# Minibinder design against a CBS domain-containing protein

The target is a CBS domain-containing protein from Pseudomonadota.

Target sequence: MATQMQGGGAQRSGGVLRDVMTAQPAFLTQDDTIKRAAELMAQLDVGALPVCDGRRLTGMVTDRDITVRCTAAGADPANTKVTQAMTQDVQWCSDDESVDTAREKMAAHQIRRLAVIDKDHQLVGMVSLGDLAVKTGDTGGAGEALEGVSQPAQPSR

Starting binder sequence: MSEEFKKALNELKELVENGEIDQRELARRIRAILDAAEDESAEVKRELYRRLFEILVEFLKKEDEKQ

Computed backbone of the complex, before any changes:
Amino acid sequence: MATQMQGGGAQRSGGVLRDVMTAQPAFLTQDDTIKRAAELMAQLDVGALPVCDGRRLTGMVTDRDITVRCTAAGADPANTKVTQAMTQDVQWCSDDESVDTAREKMAAHQIRRLAVIDKDHQLVGMVSLGDLAVKTGDTGGAGEALEGVSQPAQPSR
Amino acid sequence: MSEEFKKALNELKELVENGEIDQRELARRIRAILDAAEDESAEVKRELYRRLFEILVEFLKKEDEKQ
Repeated sequence: MATQMQGGGAQRSGGVLRDVMTAQPAFLTQDDTIKRAAELMAQLDVGALPVCDGRRLTGMVTDRDITVRCTAAGADPANTKVTQAMTQDVQWCSDDESVDTAREKMAAHQIRRLAVIDKDHQLVGMVSLGDLAVKTGDTGGAGEALEGVSQPAQPSR
Repeated sequence: MSEEFKKALNELKELVENGEIDQRELARRIRAILDAAEDESAEVKRELYRRLFEILVEFLKKEDEKQ
């Protein structure tokens, strides 16, 4: 049986976020404490976690947010909720958006981890600059974004 | 990062490791380091935040062991 092979286009930047994201990411709820957030970040070896109301993304909390919040007068990590430390100006991409769009957003906002949502604004994934470089094979694009957020190389940040 | 910051971080880390510090004093020392770093570069500040966060996590682990 003869087969004809049709040439395909070159693809340089990789596909869409749903194909490269970490699905079913760990997240915090509105009632979680900054102590719980710190413990989970350390356990997962990540510097940021999404905060959700139910399954709906409402914010992002970082190790920096927690560290700064712990210097506030009256702070008690076991009794301070993540909503008092989180960034409400949360950045996200939709799971059908391109990897390039995610890199640009992370560079523009100087963030290393980006939440991925579905059409109902529910959290469905997370991506990091390191994950995008490895999973897409496009280290040039990841290199540009990392330069904007600059930090020593770490395997799983 | 200056030797002053490195020394302050090491001293704080030792206090936490040895169980010689409570939450109030930890918060005070973190604030002092961050205040002293106000005019430092973004790169230095990011490294200070990372190091301080690691110390905070260790402190929280030590507090759990006391329960």

All structures and effects on binding are computed predictions, not measurements.

## Mutant 1

The binder changes K7→R and K66→R replace lysines that make no lasting target contact. Predicted binding is about the same, and the starting design stays. The arginines keep the charge and also lie outside the interface, which likely explains the result.

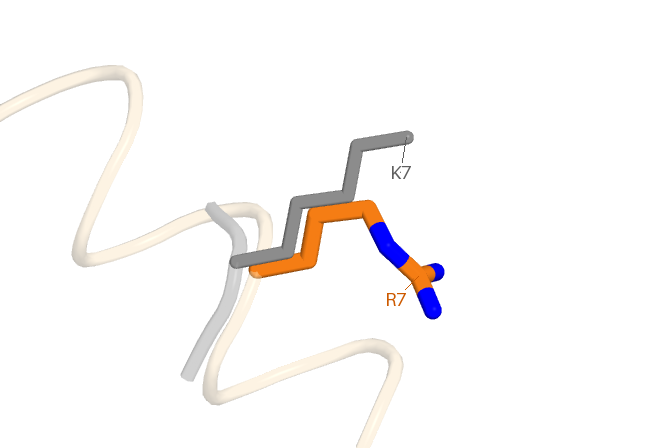
K7→R, with the old side chain gray and the new one orange; target residues, otherwise blue, are too distant to appear. In every panel, a dashed line is a polar contact in that particular model; a bond that most other predictions lack is treated as absent in the text.

## Mutant 2

R46→T removes an arginine near target R112, and F53→Y alters a ring resting against target A38, M41, D63 and I66. The mutant is predicted to bind far more weakly. No reliable pose emerges; the added hydroxyl may suit that largely nonpolar pocket poorly.

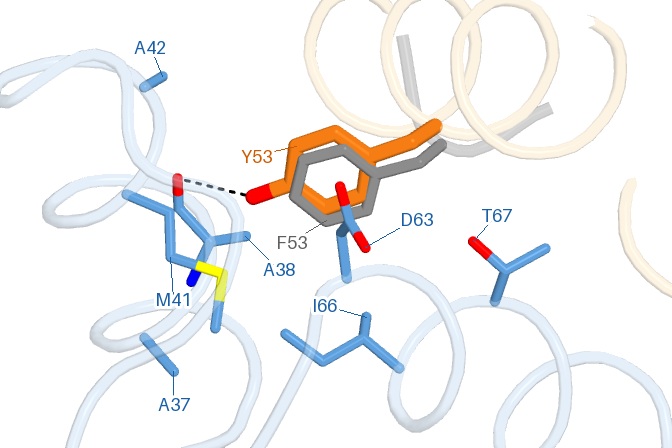
F53→Y beside target A38, M41, D63 and I66.

## Mutant 3

D39→G alters a binder loop outside the interface, while L60→F replaces a leucine touching target K35 and P77. This mutant is predicted to bind more tightly and becomes the best design so far. F60 keeps both contacts and adds target A38, while binder A27 reaches target T71 and binder V57 reaches target A38. The ring may fill more space, though the glycine could also contribute.

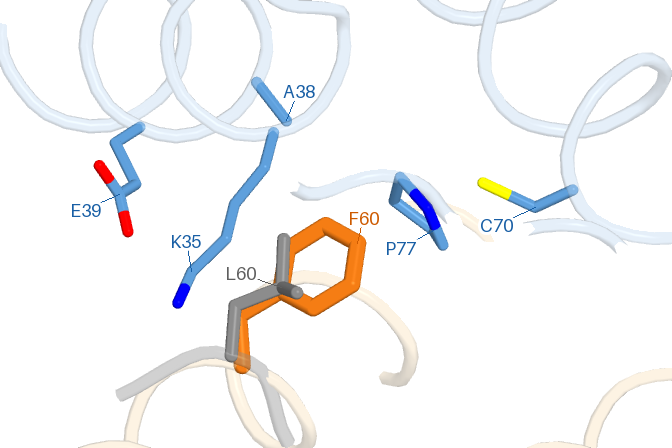
L60→F among target K35, A38 and P77.

## Mutant 4

Q23→L replaces a glutamine that hydrogen-bonds to the target's A75 backbone and touches its P77; E20→K and D35→K alter noncontacting positions. Predicted binding is weaker than for mutant 3. L23 still touches P77 but cannot make the hydrogen bond. That loss or the two charge reversals may be responsible.

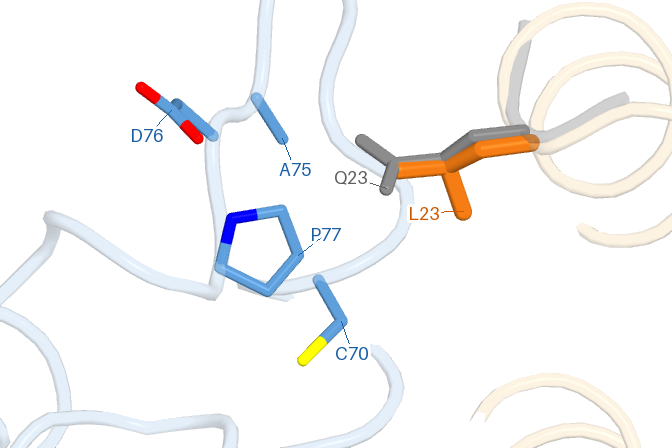
Q23→L near target A75, D76 and P77.

## Mutant 5

I30→N replaces an isoleucine against target T71. Y49→Q removes a tyrosine that hydrogen-bonds to target R64 and lies across R64, T67 and V68. The pair is predicted to weaken binding greatly. N30 still meets T71, but Q49 only touches R64, without the bond, suggesting that the ring's reach matters.

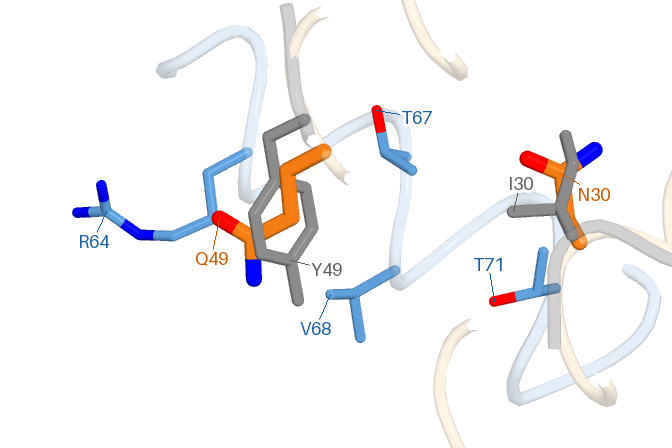
Y49→Q and I30→N with target R64, T67, V68 and T71.

## Mutant 6

F53→Y alters the ring in the target's A38/M41 pocket, and D64→E lengthens the salt-bridge partner of target K35. The result is predicted to bind much more weakly. In a shifted pose, Y53 trades target M41 and D63 for P77, while E64 loses the bridge and approaches the target's like-charged D76. Either could be costly.

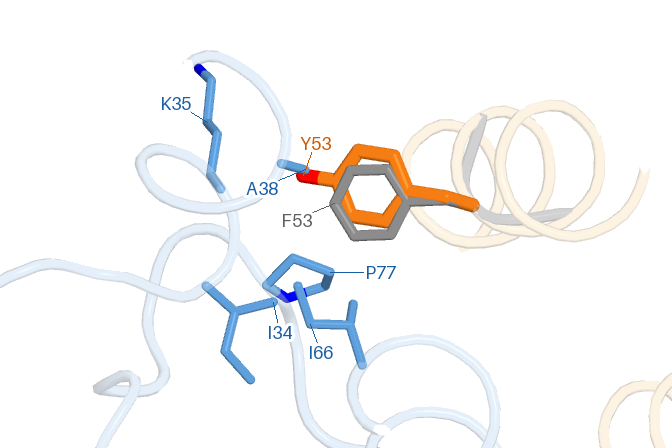
F53→Y with target A38, I66 and P77, the old binder overlaid on the new pose.

## Mutant 7

Q23→W, R46→H and L56→V replace residues beside target A75/P77, R112 and C70, respectively. Modelled binding is far weaker. W23 keeps the backbone bond and adds C70, but H46 and V56 make no lasting contact, and binder R31 loses its hydrogen bond to target T71. Valine may be too short here.

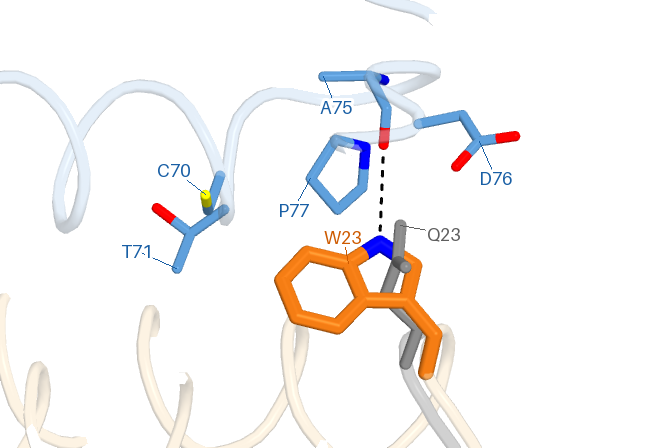
Q23→W beside target C70, A75 and P77.

## Mutant 8

R46→M, near target R112, accompanies Y49→H and F53→Y, which alter the rings on the target's R64–V68 stretch and in its A38/M41 pocket. This combination is predicted to bind far more weakly. The binder cannot be placed with confidence, possibly because both aromatic contacts are disturbed together.

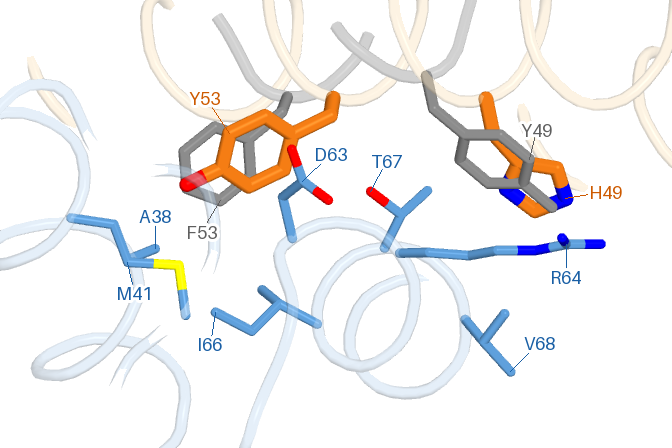
F53→Y and Y49→H with target A38, M41, R64 and V68.

## Mutant 9

Q23→L, I30→T and Y49→N replace residues touching target A75/P77, T71 and R64/T67/V68, respectively. Predicted binding falls sharply. L23 touches target D76 and P77, and T30 touches target T71 and A72. N49 retains only R64, with no hydrogen bond, so the missing tyrosine is again a plausible cause.

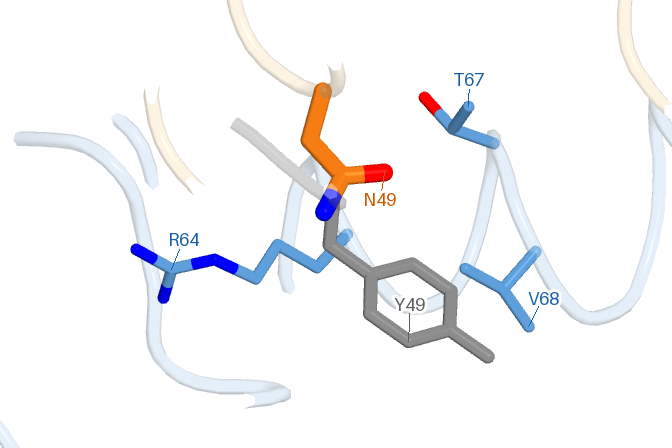
Y49→N opposite target R64, T67 and V68.

## Mutant 10

Q23→R and R31→H replace residues hydrogen-bonded to the target backbone at A75 and T71, while V57→I enlarges a valine against target A38 and A42. The mutant is predicted to bind much more weakly. All three keep their partners, though H31 bonds to T71 differently and binder Y49 loses target T67. These small differences do not readily explain the drop.

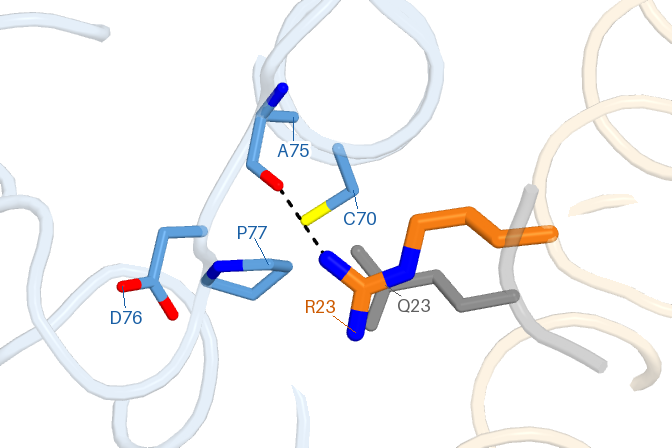
Q23→R near target A75 and P77.

## Mutant 11

V57→I adds bulk against target A38 and A42, and D64→W removes the aspartate paired with target K35. Far weaker binding is predicted. The binder shifts: I57 keeps both alanines, W64 lies against target K35 and E39, and binder F60 loses K35. The new packing probably cannot replace the salt bridge, although isoleucine may also crowd its site.

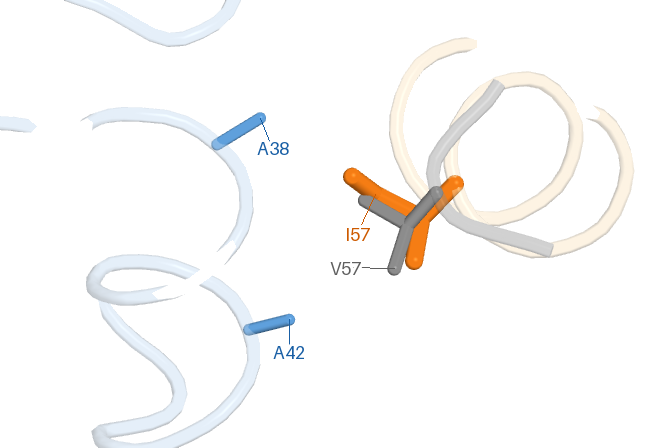
V57→I facing target A38 and A42.

## Mutant 12

L52→R replaces a leucine grazing target T67, and F53→L takes the ring out of the target's A38/M41 pocket. This design is predicted to bind far more weakly. It has no dependable pose, so a buried charge and an underfilled pocket remain only possible explanations.

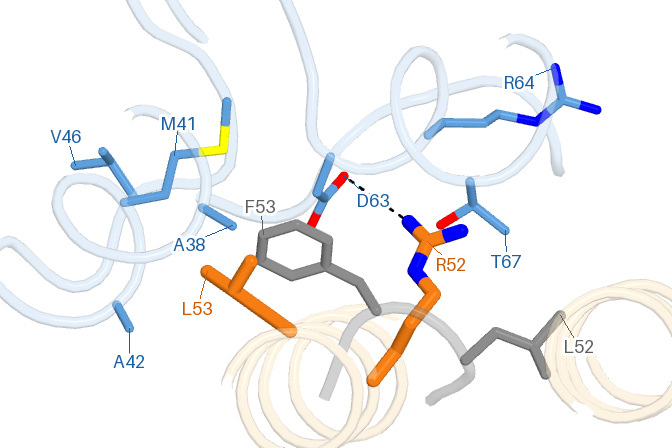
F53→L and L52→R with target A38, M41, D63 and T67.

## Mutant 13

Q23→H, R46→Q and F53→K alter residues by the target's A75, R112 and A38/M41 pocket, respectively. Predicted binding weakens. In a shifted pose, H23 hydrogen-bonds to the target's C70 backbone and Q46 touches R112. K53 meets target M41 and D63 and bonds to the V46 backbone, perhaps partly offsetting its loss of A38 and I66.

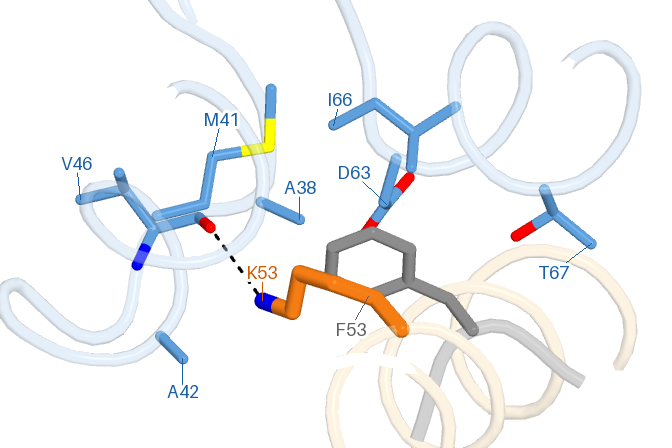
F53→K among target M41, V46 and D63.

## Mutant 14

A27→D and I30→V alter two neighbors of target T71, while F53→M replaces the pocket's ring. The mutant is predicted to bind more weakly. D27 and V30 still touch T71, and M53 keeps target A38, D63 and I66 but loses M41. Methionine may be an incomplete substitute, though its effect is not isolated.

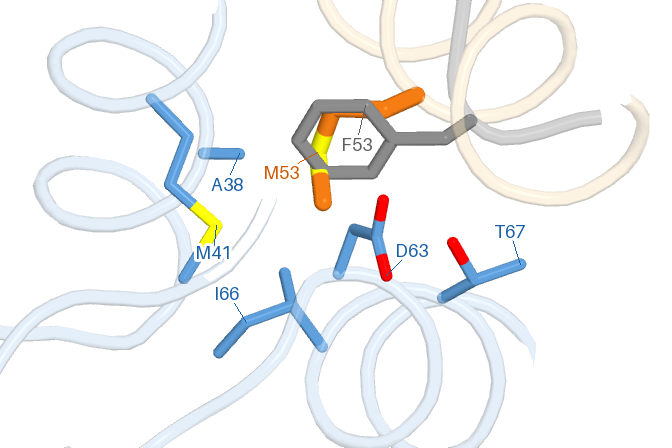
F53→M with target A38, M41, D63 and I66.

## Mutant 15

L52→F and L56→M replace leucines that brush target T67 and rest on target C70, respectively. Binding is expected to be much weaker. F52 meets T67, and M56 switches to target I66 and T71. The binder moves and its A27 and I30 leave T71, suggesting that the longer side chains displace its second helix.

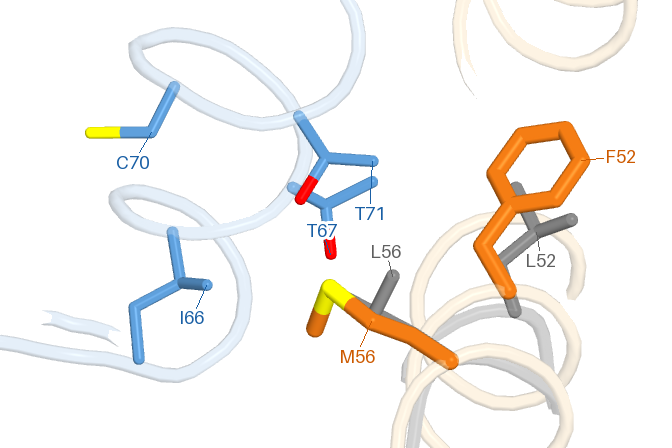
L56→M and L52→F beside target I66, T67, C70 and T71.

## Mutant 16

Q23→F and D64→Y replace the polar partners of the target's A75 backbone and K35. The pair is predicted to weaken binding greatly. F23 spreads over target T71, A75, D76 and P77, and Y64 touches K35. This packing apparently fails to compensate for the lost salt bridge and hydrogen bond.

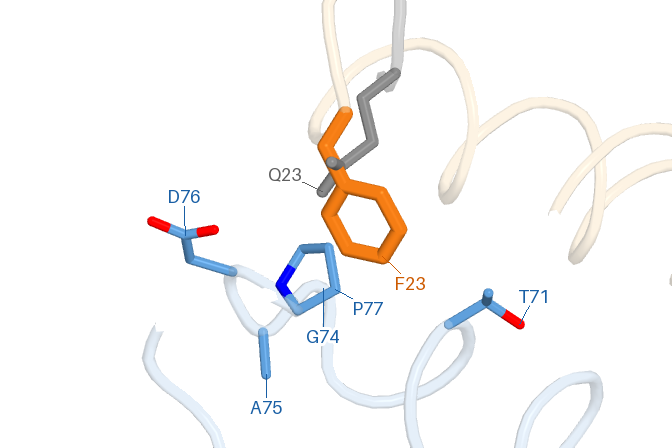
Q23→F against target T71, A75, D76 and P77.

## Mutant 17

Q23→L, I30→T and F60→I replace residues touching target A75/P77, T71 and K35/A38/P77, respectively. The mutant is predicted to bind more tightly than mutant 3 and becomes the best design so far.

The pose shifts, placing L23 on target D76, T30 on target T71 and A72, and I60 on target K35, E39 and P77. Binder A27 and R31 leave T71, but binder L26 reaches it, and binder L34 gains target T67 and V68. This reseating of the second helix may explain the gain. Mutant 9 shares Q23→L and I30→T, so the contrasting outcomes trace to binder positions 49 and 60, singly or together.

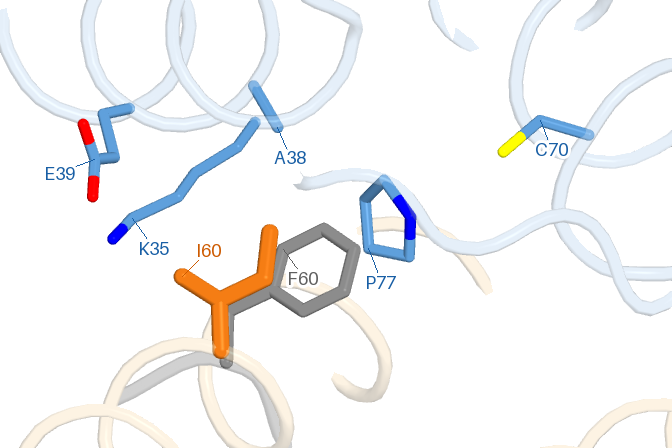
F60→I among target K35, E39 and P77.

## Mutant 18

Y49→S, F53→R and V57→M replace residues on the target's R64, A38/M41 pocket and A38/A42 pair, respectively. Compared with mutant 17, this design is predicted to bind far more weakly. No trustworthy pose is found, plausibly because much of the third helix's contact face changes at once.

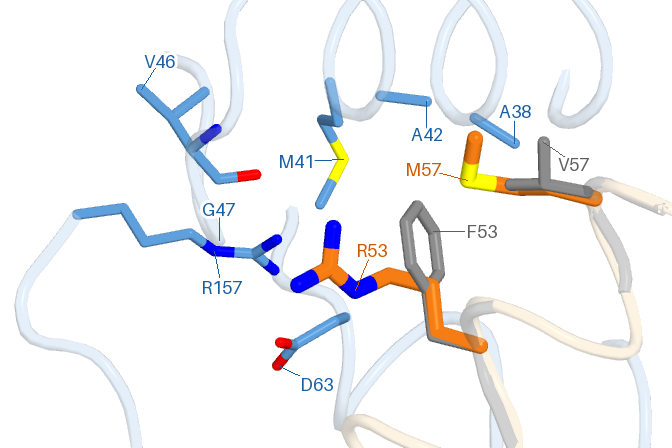
F53→R and V57→M overlaid on the earlier pose, near target A38, M41, A42 and D63.

## Mutant 19

E47→Q, E54→L and E65→A remove glutamates with no persistent target contact. Predicted binding is essentially unchanged, and the changes are not kept. The new residues also stay clear of the target, the likely reason; a salt bridge between binder R50 and target D63 appears without evident benefit.

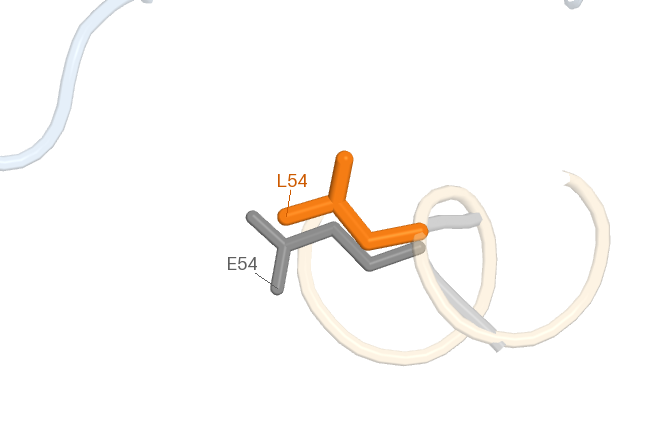
E54→L, with no target residue near enough to show.

## What the target wants from a binder

The best design overall is mutant 17, predicted to bind far more tightly than the start, with a confidently modelled interface. It carries Q23→L, I30→T, D39→G and L60→I, the last by way of phenylalanine.

Final binder sequence: MSEEFKKALNELKELVENGEIDLRELARRTRAILDAAEGESAEVKRELYRRLFEILVEFIKKEDEKQ

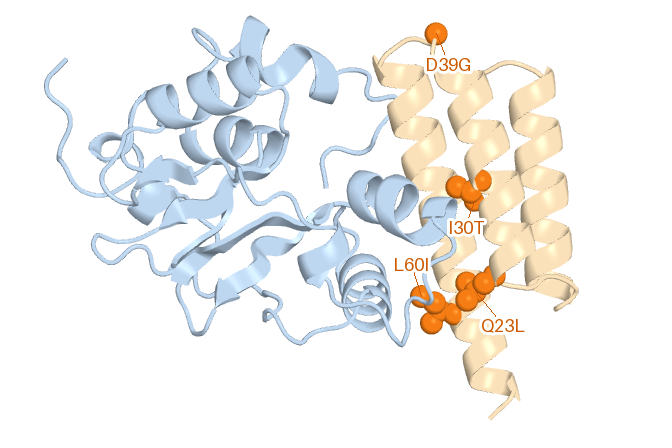
The final complex, with the target pale blue, the binder pale orange and side chains that differ from the start as orange spheres.

Every mutant combines changes, so preferences at single positions are inferred. On the binder's third helix, the predictions favor phenylalanine at 53 against target A38, M41, D63 and I66, tyrosine at 49 bonded to target R64, and aspartate at 64 paired with target K35. They also favor a compact valine at 57 and a nonpolar side chain at 60, between target K35 and P77. On the second helix, they favor L23 and T30 when combined with binder I60, with L26 and L34 covering the target's T67–T71 stretch.

The predictions argue against replacing binder Y49 or F53, even with similar rings, giving up the D64 salt bridge, or adding bulk at binder positions 52 and 57.